# Mutating a minibinder against a Porphyromonas PepSY-like protein

The binder covers a surface made mostly of β-strands, together with a short stretch of helix and several loop residues, on a PepSY-like domain-containing protein from Porphyromonas. It is a 74-residue minibinder that meets this surface with its first and third helices.

Target sequence: MKTLNDRYANARILDVDYDNGMVEVEIRHDKKEKEVLFTKSCEWISTSWEVAQRNVPEVVMQALRQKYPNGRIDDIDFIEMPQGSYYRFEIELSGDRDEYVYITPQGVITEVSVYHK

Starting binder: SEEEEEEILAAHLKELLIIYFENGLDEEEVKAEIRRLLEKDLPDKSPEEIEELSKELMEMFKNFVKYLFKIFAQ

Predicted starting complex, target first:
């Protein structure tokens, strides 16, 4: 029993919430607060955490600025999913429009869907 | 209501996951804790309904623990 606790001493469950057909588990792991999403049938959807802009690859920032030269970045997350990993930008556009933009670590803007089962 | 029941189940799952990862529980200890929480917070459910919910919550718990171990091992 203590072996489990000792193995994962840097990991904690912070919160669990049921929302919009999903189960959201907030954890503290590797000194980051991460969000783990599951379907109600307990299939993994994604794991994500906030990243600082200085830690985003330049090729990703260039792709974002090329498509949205005037967008204000409100938030940046790194998202791990079964199909791949992405940087997710929340940007504010003119007219107070908000948009999520997903870009691979190689700088490819991609359309990403989240499923519920 | 269904919304209140979902909030109660989320709180139960949260408590179970926290206790499990902090203290380590064997399968019988988890089953007992699940029944205790359900009986306390859903007193209007029949024994048969409690048993069905217990099995459902146990299955959910096992699946979450399995995946969370994979994350924590990274």
């Amino acid at each position: 029993m203590k072996t489990l606790n000792d193995r994962y001493a840097n990991a904690r469950i912070l919160d669990v919430d049921y929302d919009n057909g999903m189960v959201e588990v907030e954890i503290r792991h590797d000194k980051k607060e991460k969000e783990v999403l599951f379907t109600k049938s307990c299939e993994w959807i994604s794991t994500s955490w906030e990243v600082a802009q200085r830690n985003v690859p330049e090729v990703v920032m260039q792709a974002l600025r090329q498509k949205y030269p005037n967008g204000r970045i409100d938030d940046i997350d790194f998202i791990e999913m079964p199909q791949g990993s992405y940087y997710r930008f929340e940007i504010e556009l003119s007219g107070d429009r908000d948009e999520y933009v997903y870009i691979t670590p190689q700088g490819v803007i991609t359309e990403v869907s989240v499923y519920h089962k | 209501s269904e919304e209140e029941e979902e909030e109660i189940l989320a709180a139960h799952l949260k408590e179970l996951l926290i206790i499990y990862f902090e203290n380590g529980l064997d399968e019988e200890e988890v089953k007992a804790e699940i029944r205790r929480l359900l009986e306390k917070d859903l007193p209007d459910k029949s024994p048969e309904e409690i048993e069905e919910l217990s099995k459902e919550l146990m299955e959910m718990f096992k699946n979450f623990v399995k995946y969370l171990f994979k994350i924590f091992a990274q």

All structures and outcomes here come from computer prediction, with nothing measured in a laboratory. Each round mutates the best design so far, called the reference, and is judged against it.

## Round 1: E6K

Does the E6K variant lose or gain affinity relative to the reference? It is predicted to lose affinity.

Binder Glu6, on helix 1, forms a salt bridge with target Lys40. Lysine reverses the charge, and the variant has no reliable pose. Losing that attraction may be costly in this particular design, although this need not hold wherever the bridge is absent. The starting binder remains the reference.

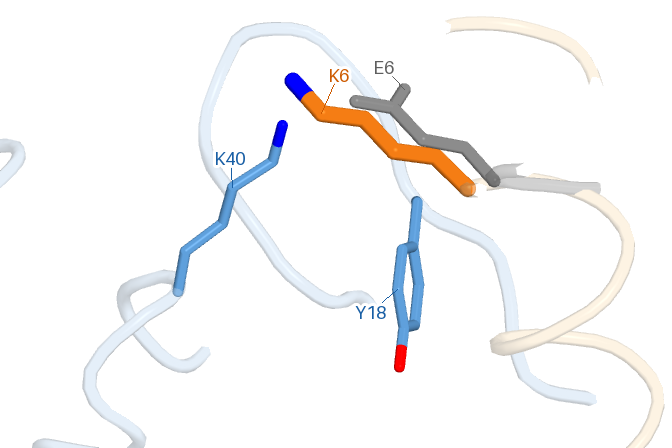
E6K overlaid on the reference pose, with the old side chain in gray, the new one in orange, and target Tyr18 and Lys40 in blue. Here and below, any dashes link polar atoms that lie close in one sampled model; the text counts only contacts that most of the models share.

## Round 2: E6R and N63G

How would binding shift if the binder took on E6R and N63G? It would be expected to weaken.

Arginine cannot replace the salt bridge to target Lys40. Glycine removes the side chain of binder Asn63, which rests on target Cys42, and may loosen helix 3. The complex cannot be modelled with confidence, and either mutation could be responsible. Neither is kept.

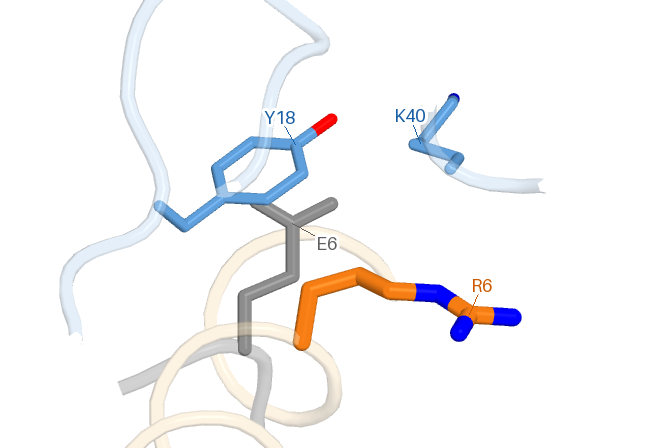
E6R with target Tyr18 and Lys40.

## Round 3: L13M and F72Y

Weaker or stronger: the binder with L13M and F72Y? Weaker, by prediction.

Binder Leu13 lies against target Tyr18, while binder Phe72 nestles among target Tyr8, Ala11, Ile27 and His29. Methionine is more flexible than leucine, and tyrosine brings a hydroxyl to a largely nonpolar site. Without a dependable pose, both explanations are tentative. The reference stands.

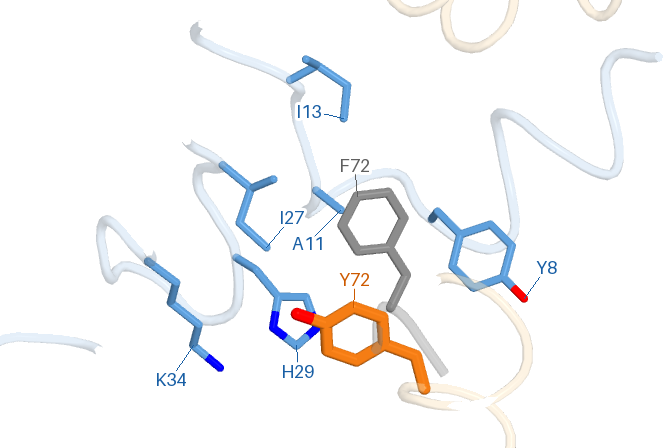
F72Y overlaid on the reference pose, among target Tyr8, Ala11, Ile27 and His29.

## Round 4: A10M

If A10M were made, would you call the result a stronger or weaker binder? Neither; its predicted binding is comparable to before.

Alanine and methionine at this helix 1 position both touch target Tyr18. Elsewhere, contacts are traded: binder Tyr67, for example, gains target Cys42 but stops packing against target Trp44. There seems to be room for a longer side chain but little reward, so alanine stays.

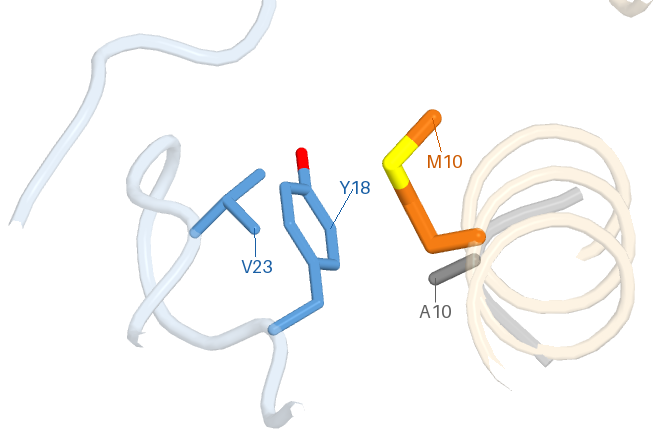
A10M near target Tyr18 and Val23, with the old binder overlaid on the new pose.

## Round 5: K14W and F69Y

Is the variant with K14W and F69Y better, worse or the same as the reference for binding? It is computed to be worse.

Binder Lys14 pairs with target Asp15 and leans on target Val16, and tryptophan cannot supply its charge. Binder Phe69, which meets target Leu4 and Tyr8, acquires a hydroxyl. The variant's placement is uncertain and the two effects cannot be separated. Both mutations are dropped.

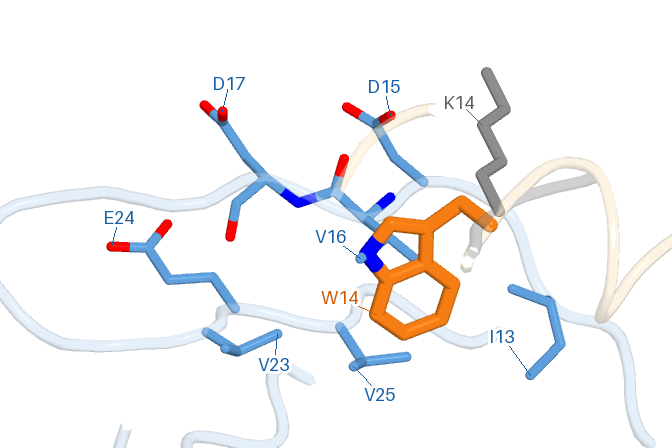
K14W overlaid on the reference pose, near target Ile13, Asp15, Val16 and Asp17.

## Round 6: F64I

Good or bad for binding: F64I? Good, according to the prediction.

Binder Phe64, on helix 3, sits against target Val23, Phe38 and Cys42. Isoleucine keeps the latter two and exchanges target Val23 for Val25. A compact, branched side chain may fit this hydrophobic patch more comfortably than a broad ring. The F64I variant becomes the reference.

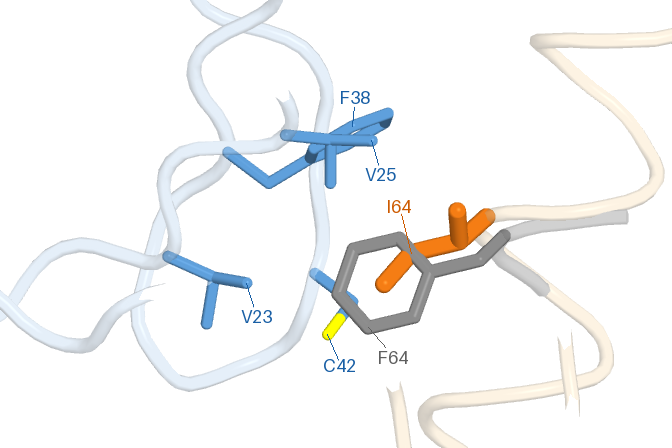
F64I with target Val23, Val25, Phe38 and Cys42.

## Round 7: F21I and N23T

Does the binder lose or gain affinity with F21I and N23T? It loses predicted affinity.

Like Phe21, binder Ile21 contacts target Leu4 and Ile13 and shares a backbone hydrogen bond with target Asn5, but the backbone bond with Leu4 disappears. Binder position 23 stays peripheral, while binder Tyr67 loses its hydrogen bond to target Trp44. These missing bonds may explain the decline, and the pair is set aside.

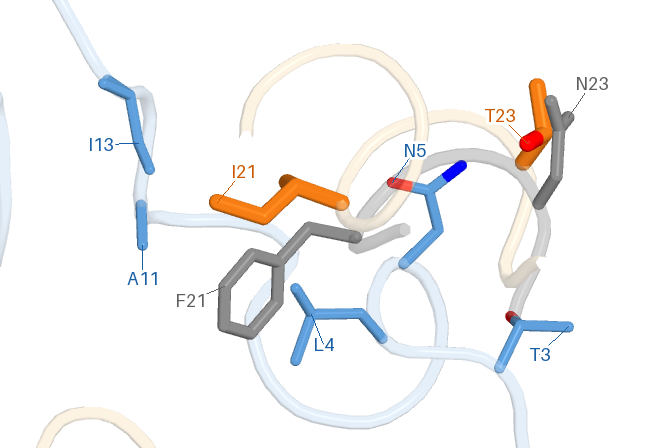
F21I and N23T with target Thr3, Leu4, Asn5 and Ile13.

## Round 8: K14F and Y20I

How would binding shift with K14F and Y20I? The prediction is that it would weaken.

Binder Phe14 still lies against target Asp15 and Val16 but cannot make lysine's salt bridge. Binder Ile20 meets target Leu4, as tyrosine does. The lost charge pair is a plausible cause, consistent with round 5, though neither round isolates it. The reference is unchanged.

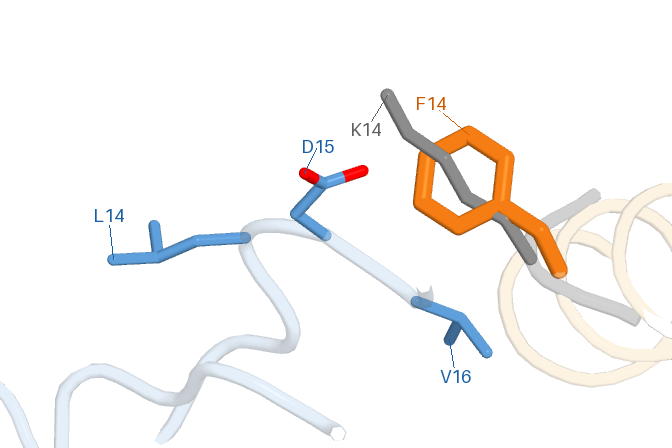
K14F with target Leu14, Asp15 and Val16.

## Round 9: I71Q

Weaker or stronger: the binder with I71Q? Weaker, as modelled.

Near the end of helix 3, binder Ile71 contacts target Ile27, His29 and Val36, with a backbone hydrogen bond to His29. Glutamine finds no lasting partner, and neighbouring binder Phe72 loses target Ala11. This patch appears to prefer a nonpolar side chain, so glutamine is not adopted.

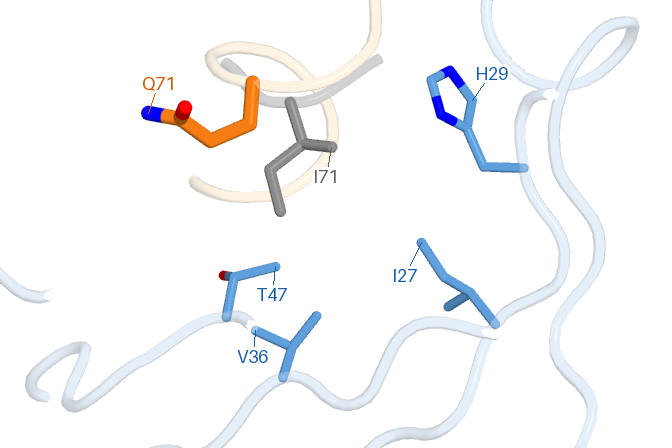
I71Q with target Ile27, His29, Val36 and Thr47.

## Round 10: E22F

Would E22F make a stronger or weaker binder? A weaker one is predicted.

In the reference, binder Glu22 on helix 1 makes a backbone hydrogen bond to target Thr3. Phenylalanine instead rests against target Asn5. A large hydrophobic ring is probably a poor match for this polar edge, and glutamate stays.

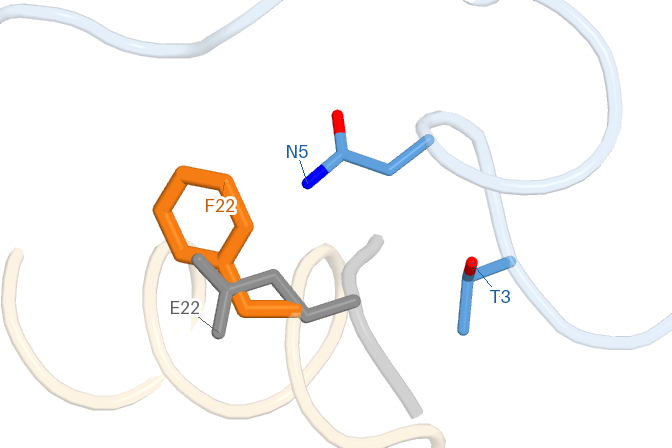
E22F with target Thr3 and Asn5.

## Round 11: E22R

Is the E22R variant better, worse or the same as the reference? Its computed binding is about the same.

Binder Arg22 only grazes target Thr3 and Asn5, and the hydrogen bond is again absent. That bond therefore seems dispensable, suggesting that round 10 reflects the character of phenylalanine more than the missing bond. Arginine is not carried forward.

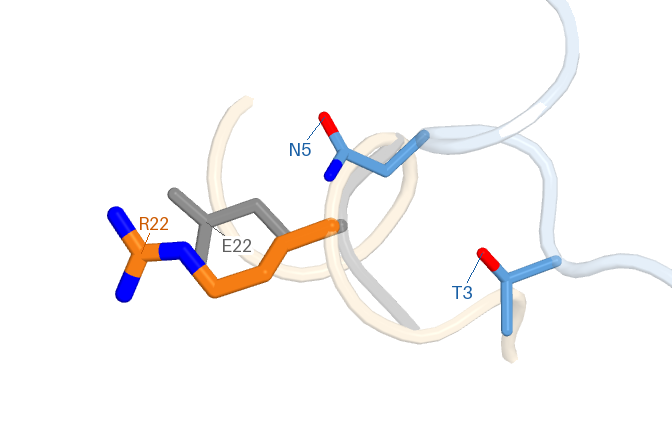
E22R with target Thr3 and Asn5.

## Round 12: F21M and F72Y

Good or bad for binding: F21M with F72Y? Bad, by prediction.

Binder Met21 keeps target Ile13 and reaches target Tyr8 and Ala11, but gives up packing on target Leu4 and the backbone bonds with Leu4 and Asn5. Binder Tyr72 loses target Ile27, and binder Ile64 and Ile71 also shed contacts. Both helices seem disturbed, though neither mutation can be singled out. Both phenylalanines stay.

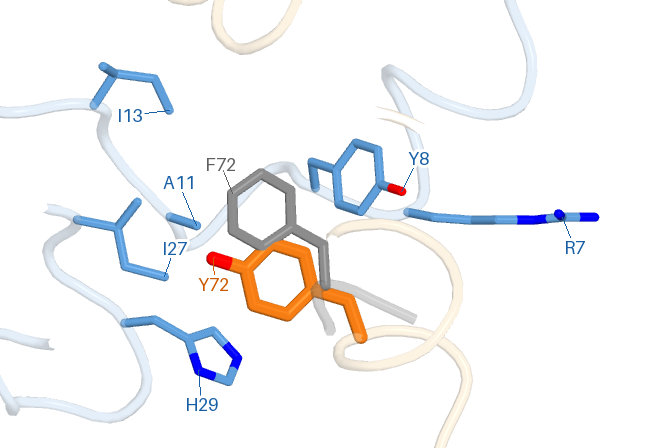
F72Y with target Tyr8, Ala11, Ile27 and His29.

## Round 13: E6K and F69E

Does the variant with E6K and F69E lose or gain affinity? It is predicted to gain a great deal.

In this reference, binder Glu6 lies against target Tyr18 without its earlier salt bridge, and lysine keeps that contact. Having no bridge to lose may explain the contrast with round 1. Binder Glu69 only brushes target Leu4 and Tyr8, where phenylalanine packs.

Elsewhere, binder Asn63 gains a hydrogen bond to the backbone of target Ser41 and binder Phe72 reaches target Ile13, while binder Ile71 loses packing. Helix 3 may settle differently, but these contacts do not fully explain so large a gain or show which mutation drives it. Both enter the reference.

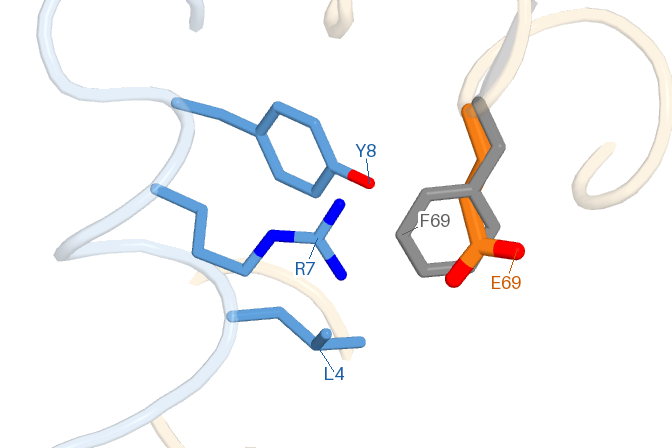
F69E with target Leu4, Arg7 and Tyr8.

## Round 14: N23L and L68W

How would binding shift if the binder took on N23L and L68W? It would be expected to weaken sharply.

Binder Asn23 scarcely reaches target Thr3, and binder Leu68 lightly touches target Ile13, Val25, Ile27 and Val36. Tryptophan may be too bulky for the space above those strands, but no trustworthy pose emerges, and N23L could contribute. Neither is kept.

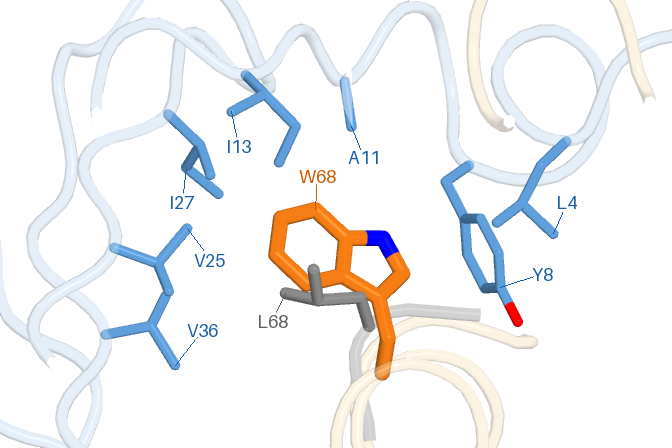
L68W with target Ile13, Val25, Ile27 and Val36.

## Round 15: L13K and I71M

Weaker or stronger: the binder with L13K and I71M? Far weaker, in the prediction.

Binder Leu13 rests on target Val16, whereas lysine contacts target Tyr18 and hydrogen bonds to the backbone of target Lys40. Binder Met71 keeps the backbone bond to target His29 and adds target Ile27. However, the pose shifts, and binder Lys6, Ala10 and Lys14 each lose packing. The new contacts may come at the expense of helix 1's fit. The reference holds.

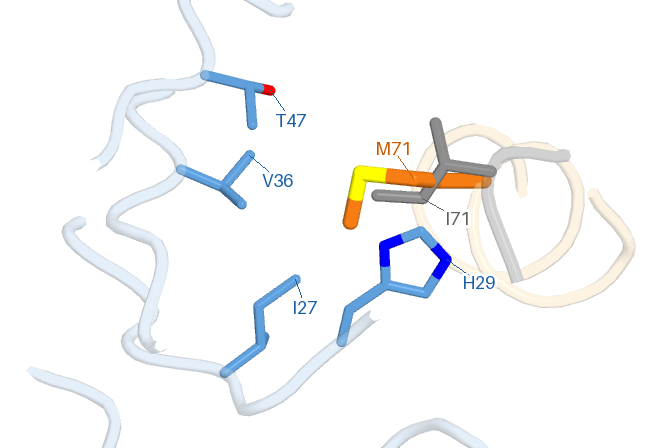
I71M with target Ile27, His29, Val36 and Thr47.

## Round 16: I64M and E69V

If I64M and E69V were made, would the binder be stronger or weaker? It is computed to be much weaker.

Binder Met64 keeps target Phe38 and Cys42 but trades Val25 for Val23, echoing the original phenylalanine. Binder Val69 settles against target Tyr8, which glutamate only skims. Binder Ala10, Leu13 and Leu17 all lose contacts, so added packing along helix 3 may come at a cost to helix 1. Both mutations are discarded.

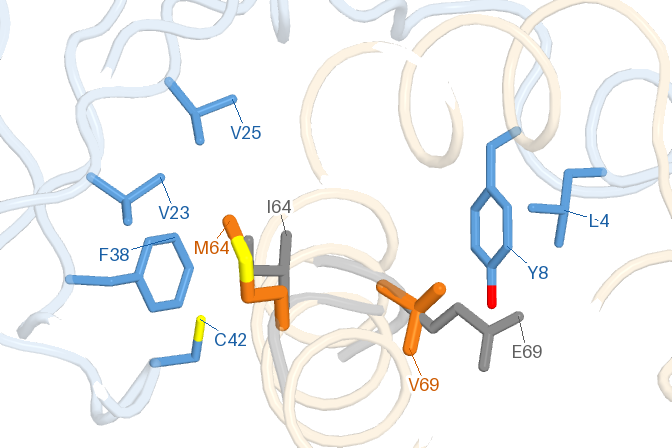
I64M and E69V with target Tyr8, Val23, Val25, Phe38 and Cys42.

## Round 17: N23H and I71L

Is the variant with N23H and I71L better, worse or the same for binding? It is predicted to be better.

Binder His23 stays at the margin, brushing target Leu4 as well as Thr3. Binder Leu71 packs against target His29, where isoleucine makes a backbone hydrogen bond, and binder Ile64 loses target Val25. Leucine preserves the nonpolar character suggested by round 9, but the contacts offer no clear reason for the gain. Both mutations are kept.

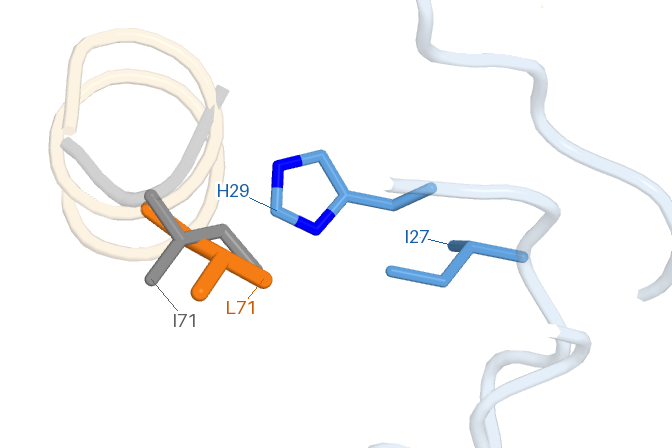
I71L with target Ile27 and His29.

## What this target wants from a binder

The best design overall is that of round 17. It carries E6K, N23H, F64I, F69E and I71L, has a confidently modelled interface, and is predicted to bind far better than the start.

Final binder: SEEEEKEILAAHLKELLIIYFEHGLDEEEVKAEIRRLLEKDLPDKSPEEIEELSKELMEMFKNIVKYLEKLFAQ

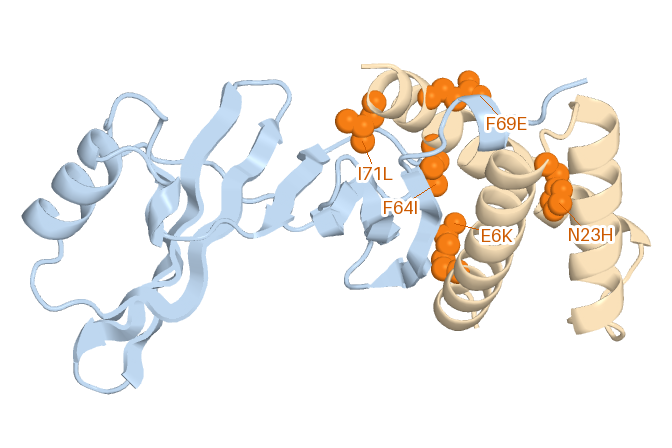
The final complex, with the target in pale blue, the binder in pale orange, and side chains that differ from the start as orange spheres.

On binder helix 3, the predictions favor a well-fitted hydrophobic face. It has branched Ile64 against target Phe38 and Cys42, aliphatic Leu71 against target His29, and aromatic Phe72 among target Tyr8, Ala11, Ile27 and His29. Binder Tyr67, never varied, combines ring packing with hydrogen bonds to target Trp44 and Thr47, while polar binder Asn63 bonds to the backbone of target Ser41.

On helix 1, they favor positive Lys14 opposite target Asp15, nonpolar Leu13, and Phe21 against target Tyr8 and Ile13. Binder position 10 accepts alanine or methionine, and position 22 accepts either charge. Binder Lys6 with Glu69, and His23 with Leu71, are supported only as pairs.

The predictions discourage glutamine at binder position 71, phenylalanine at 22, and reversing a charge that is engaged in a salt bridge. With less certainty, because the mutations come in pairs, they also discourage aromatics at 14, lysine at 13, glycine at 63, methionine at 64, tryptophan at 68, and replacing Phe21 or Phe72. Above all, they favor keeping both helices seated over adding contacts to just one.